# Nanobody mutations against a valyl-tRNA synthetase domain

The target is a valyl-tRNA synthetase tRNA-binding arm domain-containing protein from Bacteria candidate phyla.

Target sequence: MNPEEEKSRLKLEIEDRKEYIKIIDHKLLNAEFIKNAPESVVRAEQAKKAQALEHLEKLKMKFNSL

Starting nanobody, numbered sequentially like the target: QVQLVQSGGGLVQAGGSLRLSCAASVRLSDLLVIGWYRQAPGKQRELVADIFRGGGTNYADSGKGRFTISRDNAKNTVYLQMNRLKPEDTAVYYCHAYPAGSLGEEAWGQGTQVTVSS

Computed backbone of the complex, before any changes:
């Protein structure tokens, strides 16, 4: 895959991960969710966010290397 | 409201294969991410695999190398191919998706039982 095609693909993945993180953040800032959800469910959402942030950073590094 | 309709579960002997299907009521390009979670008796629901609209995939370690997520955009359907099944894969499998764009409601399929006998 040539570099410009790979950069275009990475842009899409980066934007998808940014949007995913916004969804998780909105959930974690929702008082009704925090009040009603079991602690384990809240921790699972926090773990999803942490993993998504790590993936996002790796994607950005790859994008910048091309 | 996105609706997800699942098919393809059942009983299979260890070492066998199953393919799960999940049909969405919208185009797959309207979903940010779609995939499967599973819940075994006495355990928490866990991610199995998902695919983002841009094509990025994620797999849980428990199924890595044995499970493959794929999609057919013309049919608005995603597939989970499960090979070399083990009794430990026995669970209810749930399709899950988040709509793309603004913060929409997540959607869950009805669940399908996968039972792997030894």
């Amino acid at each position: 895959m040539n570099p410009e095609e790979e950069k275009s693909r990475l842009k899409l993945e980066i934007e998808d991960r940014k949007e995913y993180i916004k969804i998780i953040d909105h959930k974690l800032l929702n008082a009704e969710f925090i009040k009603n959800a079991p602690e384990s469910v809240v921790r699972a959402e926090q773990a999803k966010k942490a993993q998504a942030l790590e993936h996002l950073e790796k994607l950005k590094m790859k994008f910048n290397s091309l | 409201q996105v609706q997800l309709v699942q098919s393809g579960g059942g009983l299979v002997q260890a070492g066998g294969s199953l393919r799960l299907s999940c049909a969405a009521s919208v185009r797959l390009s309207d979903l940010l991410v779609i995939g499967w979670y599973r819940q075994a008796p006495g355990k928490q629901r866990e991610l199995v695999a998902d695919i983002f609209r841009g094509g990025g995939t994620n797999y849980a370690d428990s199924g890595k190398g044995r499970f493959t997520i794929s999609r057919d955009n013309a049919k608005n359907t995603v597939y989970l191919q499960m090979n070399r099944l083990k009794p430990e894969d026995t669970a209810v499998y749930y399709c899950h998706a988040y709509p793309a764009g603004s913060l929409g409601e997540e959607a869950w399929g009805q669940g399908t039982q996968v039972t792997v006998s030894s």

All structures and binding effects here are computed, and only experiments could confirm them.

## Round 1: Asn58

Is asparagine 58 to aspartate a predicted improvement or regression over the current lead, the starting nanobody? Neither; it performs on par. In CDR2, Asn58 grazes target Arg17 and His55, while aspartate salt-bridges the first and hydrogen-bonds the second. Framework Tyr37 loses its hydrogen bond to target Lys48, perhaps offsetting the gain.

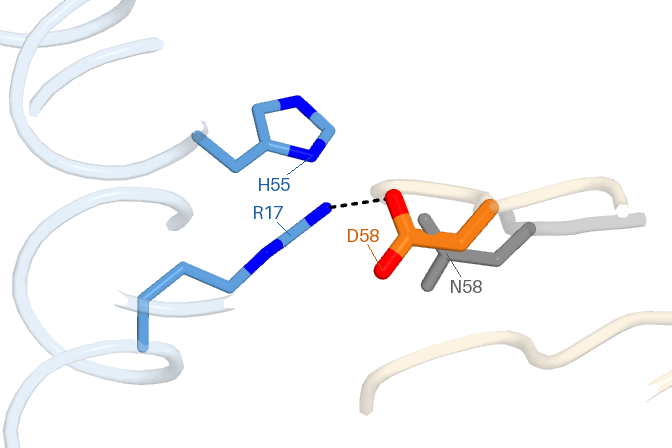
Asparagine 58 to aspartate beside target Arg17 and His55, with the old side chain gray, the new orange and target residues blue. Each close-up shows one of several predicted models, with close polar atoms joined by dashes; the text follows the consensus of the predictions, so the two can differ.

## Round 2: Leu103

Would leucine 103 to serine change predicted binding? No, essentially not. Neither side chain at this CDR3 position holds steady contact with the target, so the lead stands.

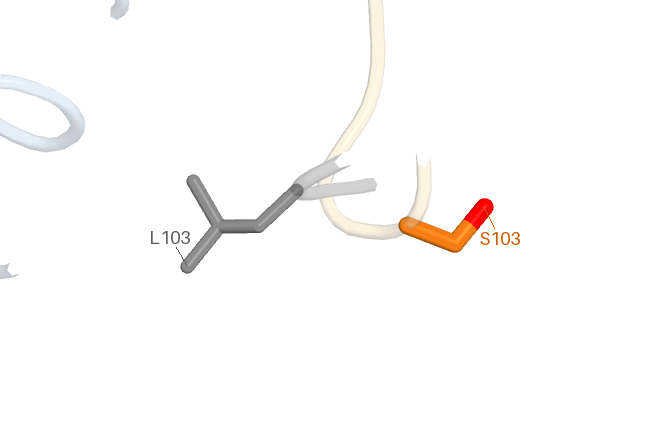
Leucine 103 to serine, with the old binder overlaid on the new pose.

## Round 3: Phe52

Does phenylalanine 52 to aspartate give the target a stronger predicted partner? No, a far weaker one, with no reliable pose. In CDR2, Phe52 rests against target Asp16, Arg17 and Tyr20. Aspartate probably sacrifices that broad packing and brings negative charge near Asp16.

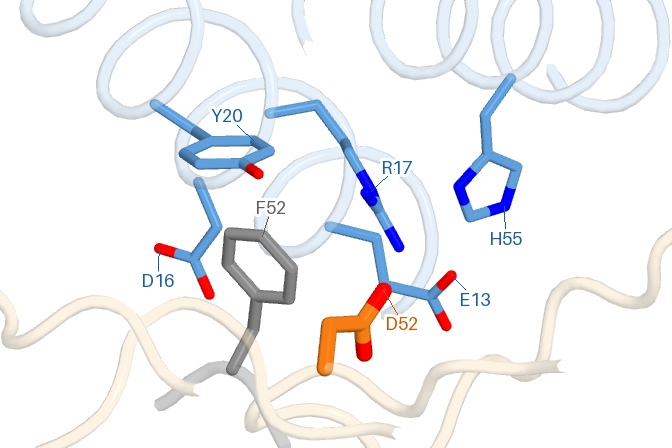
Phenylalanine 52 to aspartate, with target Glu13, Asp16, Arg17, Tyr20 and His55.

## Round 4: Tyr98

Suppose tyrosine 98 becomes histidine: is the modelled binder poorer? No, about as good, and the lead stays. In CDR3, Tyr98 packs against target Tyr20 and Ile23; the smaller ring keeps only Ile23. Binder Tyr37 loses its bond to target Lys48, but Glu106 salt-bridges that lysine and Asn58 meets target His55, possibly compensating.

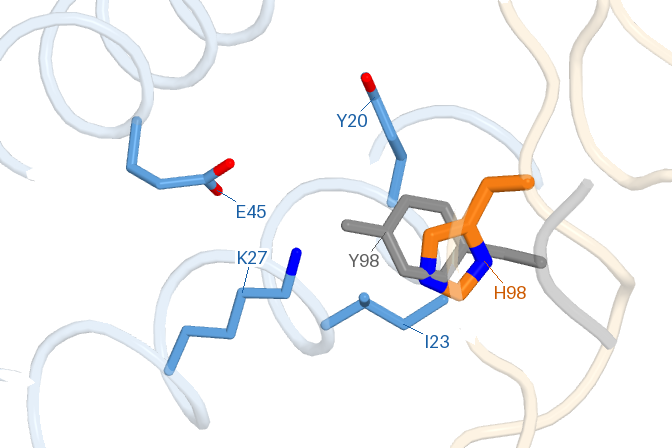
Tyrosine 98 to histidine, with target Tyr20, Ile23, Lys27 and Glu45.

## Round 5: Arg53

Does arginine 53 to lysine improve predicted binding over the current lead? Yes, binding improves, and the mutation is kept. In CDR2, Arg53 forms salt bridges with target Asp16 and Glu19, which lysine only brushes. The positive charge survives, but the contacts do not explain the gain.

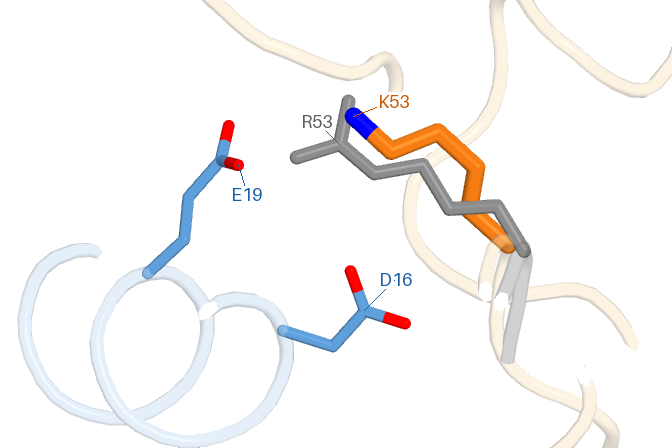
Arginine 53 to lysine, with target Asp16 and Glu19.

## Round 6: Lys53

Is lysine 53 to glycine a predicted improvement or regression? A large regression. Lysine's light contact with target Asp16 and Glu19 shrinks to a brush with Asp16. Unlike arginine and lysine, glycine offers this acidic patch no positive charge, and it may also loosen the loop.

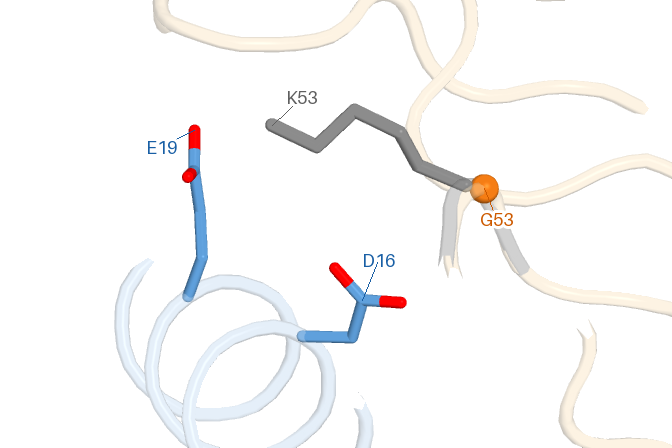
Lysine 53 to glycine, with target Asp16 and Glu19.

## Round 7: Pro99

Would proline 99 to isoleucine leave the nanobody binding any differently? Yes, more strongly in the model, making this the current lead. Proline skims target Ile23, and isoleucine skims Glu19. Such faint contacts explain little; removing proline's backbone constraint may help CDR3 settle.

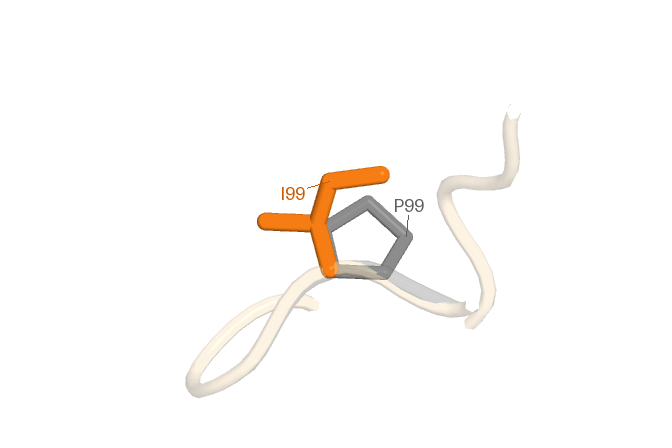
Proline 99 to isoleucine, with no target residue close enough to draw.

## Round 8: Val33

Does valine 33 to leucine make a stronger predicted partner? No, an equivalent one, so valine stays. Both hydrophobic side chains lie against target Tyr20 from CDR1, and the extra carbon apparently adds little.

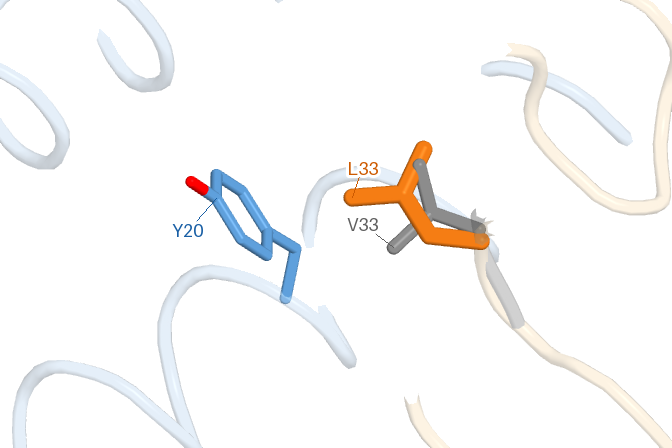
Valine 33 to leucine, with target Tyr20.

## Round 9: Ala100

With alanine 100 to serine, would the binder be poorer? No, it is predicted to be about as good, and alanine remains. In CDR3, alanine hardly reaches target Glu19, whereas serine hydrogen-bonds to it. That bond may merely replace one with water.

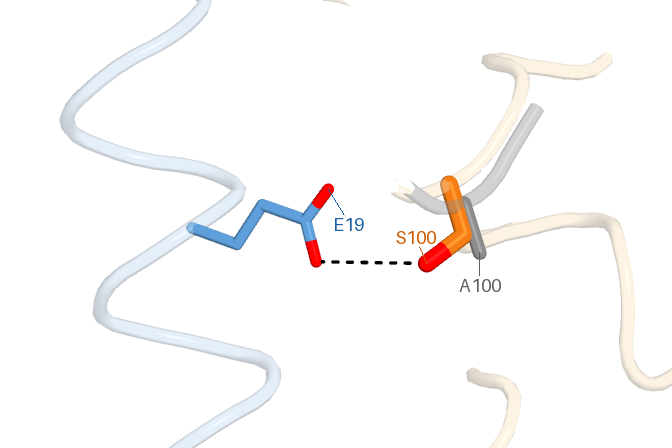
Alanine 100 to serine, with target Glu19.

## Round 10: Leu32

Does leucine 32 to asparagine improve computed binding? Yes, and it becomes the current lead. In CDR1, leucine packs against target Asp16, Glu19 and Tyr20. Asparagine hydrogen-bonds to Glu19 and the Asp16 backbone while touching Glu19, Tyr20 and Ile23, so a small amide seems to suit this partly polar spot. Binder Tyr98 also trades a hydrogen bond to target Lys27 for bonds to Glu45 and Lys48, and adds packing against Ile24.

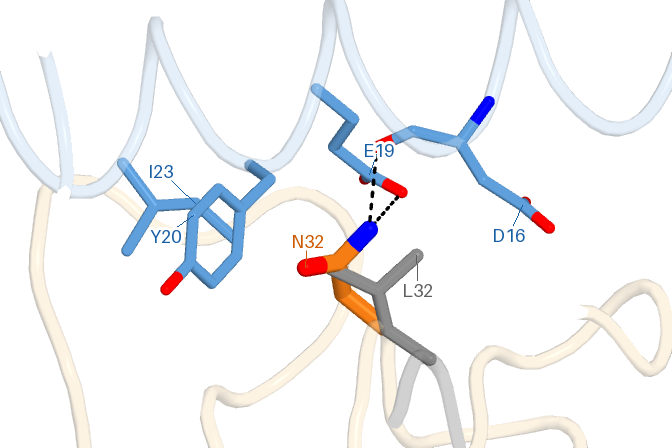
Leucine 32 to asparagine, with target Asp16, Glu19, Tyr20 and Ile23.

## Round 11: Gly101

Is glycine 101 to threonine an improvement or a regression? A predicted regression. The backbone hydrogen bond from this CDR3 position to target Glu19 persists, and binder Lys53 gains a salt bridge to Glu19, but Glu106 stops packing against target Lys27. A branched side chain may strain the loop.

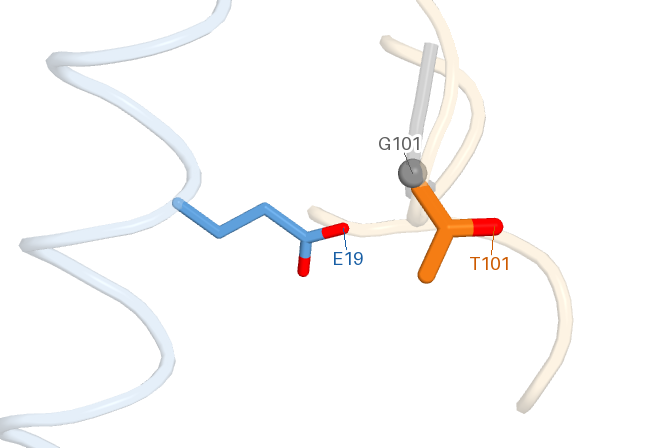
Glycine 101 to threonine, with target Glu19.

## Round 12: Glu106

Would glutamate 106 to tryptophan alter predicted binding? Yes, it is far weaker. In CDR3, Glu106 packs against target Lys27 and forms a salt bridge with it. The bulky, neutral tryptophan instead meets target Glu32 and Phe33 in a different pose, suggesting that the charge pair helps position the nanobody.

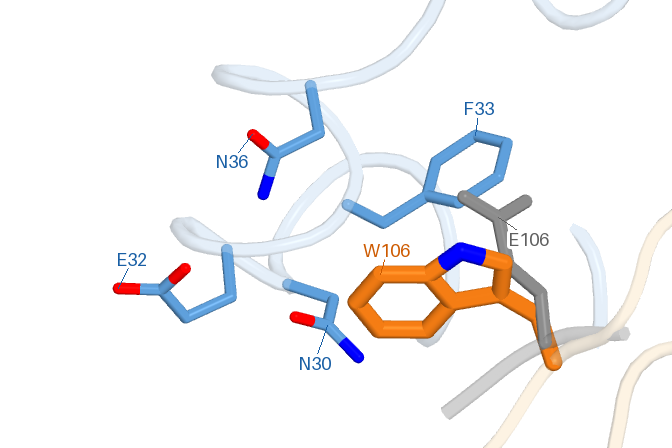
Glutamate 106 to tryptophan, with the old binder overlaid on the new pose beside target Asn30, Glu32, Phe33 and Asn36.

## Round 13: Tyr98

Does tyrosine 98 to phenylalanine give the target a stronger partner? No, a far weaker one by prediction, with no dependable pose. Tyr98 now packs against target Tyr20, Ile23, Ile24 and Lys48 and hydrogen-bonds to Glu45 and Lys48. Phenylalanine lacks the hydroxyl, which probably anchors the ring. Histidine's earlier tolerance may reflect its own polarity, or a lead that had not yet formed these bonds.

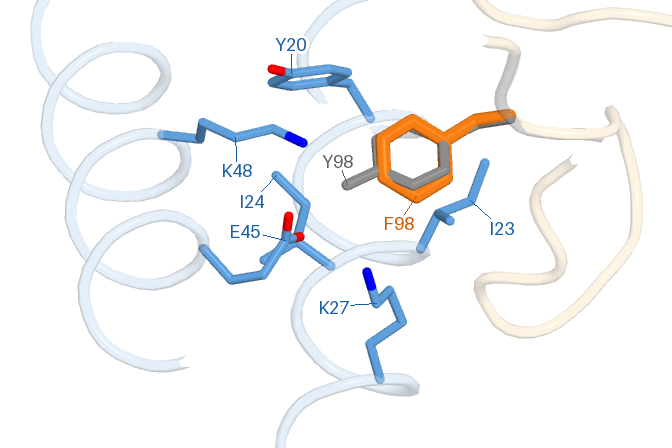
Tyrosine 98 to phenylalanine, overlaid on the earlier pose with target Tyr20, Ile23, Ile24, Lys27, Glu45 and Lys48.

## Round 14: Glu106

Suppose glutamate 106 becomes glutamine: is the binder poorer? Yes, it is predicted to be. The salt bridge and packing with target Lys27 give way to a neutral hydrogen bond. Since glutamine is similar in size, the charge probably matters, as the tryptophan result also suggests.

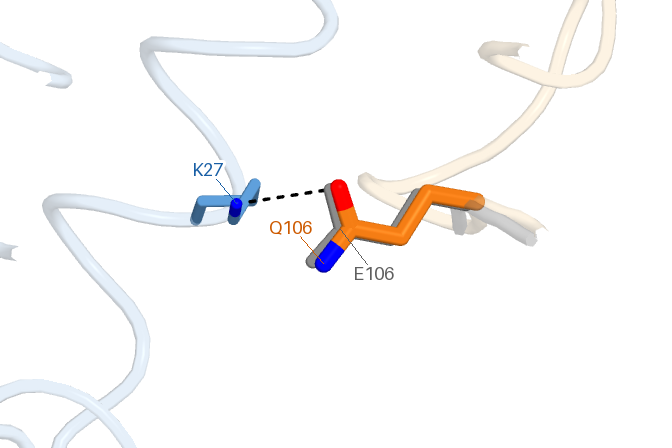
Glutamate 106 to glutamine, with target Lys27.

## Round 15: Asn32

Does asparagine 32 to histidine improve predicted binding? No, it declines sharply. Histidine hydrogen-bonds to the target backbone at Asp16 and Tyr20 but loses the bond to Glu19. Binder Tyr98 loses its bonds to target Glu45 and Lys48 and its packing against Ile24. New contacts from binder Gln44 to target Ser40, and Leu103 to target Lys22 and Ile23, do not compensate. Like leucine, histidine may be too bulky to let Tyr98 seat fully.

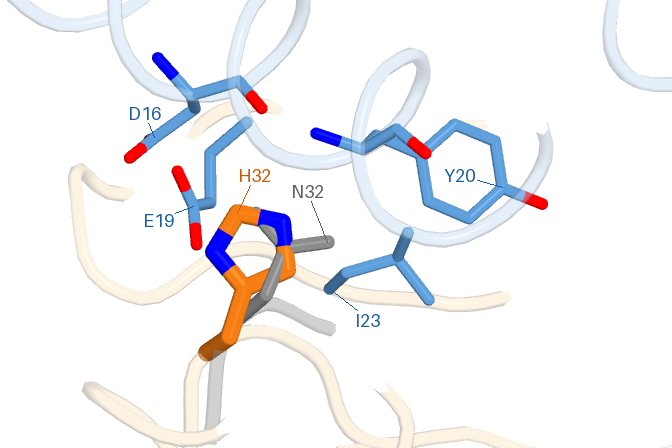
Asparagine 32 to histidine, with target Asp16, Glu19, Tyr20 and Ile23.

## Round 16: Ser102

Is serine 102 to leucine a predicted improvement or regression? A regression. In CDR3, serine grazes target Ile23 and His26, while leucine leans on Lys22. Binder Lys53 gains a salt bridge to target Glu19, but Leu103 and Glu106 lose their packing against target His26 and Lys27, respectively. The larger side chain may displace the loop.

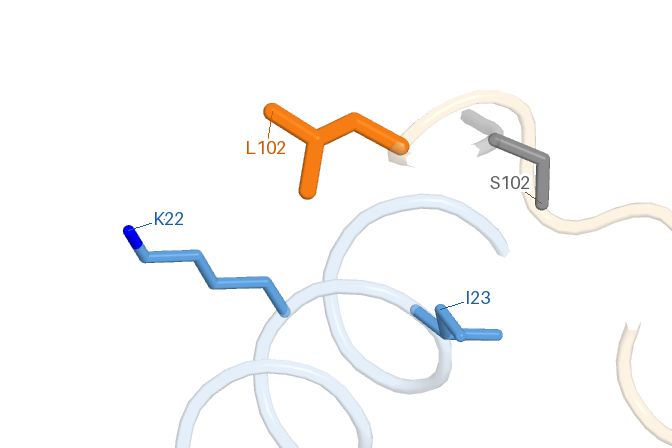
Serine 102 to leucine, with target Lys22 and Ile23.

## What the predictions favor

The best design carries arginine 53 to lysine, proline 99 to isoleucine and leucine 32 to asparagine. It is predicted to bind far better than the start, with a confidently modelled interface.

Final sequence: QVQLVQSGGGLVQAGGSLRLSCAASVRLSDLNVIGWYRQAPGKQRELVADIFKGGGTNYADSGKGRFTISRDNAKNTVYLQMNRLKPEDTAVYYCHAYIAGSLGEEAWGQGTQVTVSS

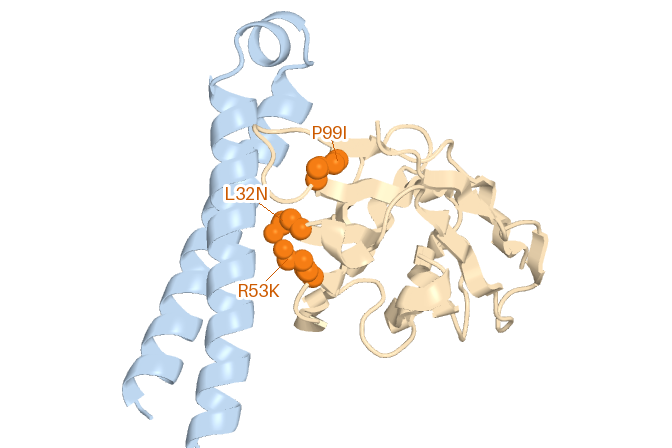
The final complex, with the target pale blue, the binder pale orange and the mutated side chains as orange spheres.

The predictions favor covering the target's helical face around Tyr20 with binder Phe52, Tyr98 and an aliphatic residue at 33. Tyr98 should keep its hydroxyl for target Glu45 and Lys48. Around target Asp16 and Glu19, the preferred binder residues are a small amide at 32 and lysine at 53, supported by backbone hydrogen bonds from Gly54 and Gly101. Target Lys27 calls for a negative charge at binder position 106, and isoleucine is favored over proline at 99.

The predictions argue against aspartate at binder position 52, glycine at 53, histidine at 32, a neutral residue at 106, and extra bulk at 101 or 102. Added polar contacts at 58 or 100 bring no clear gain on their own.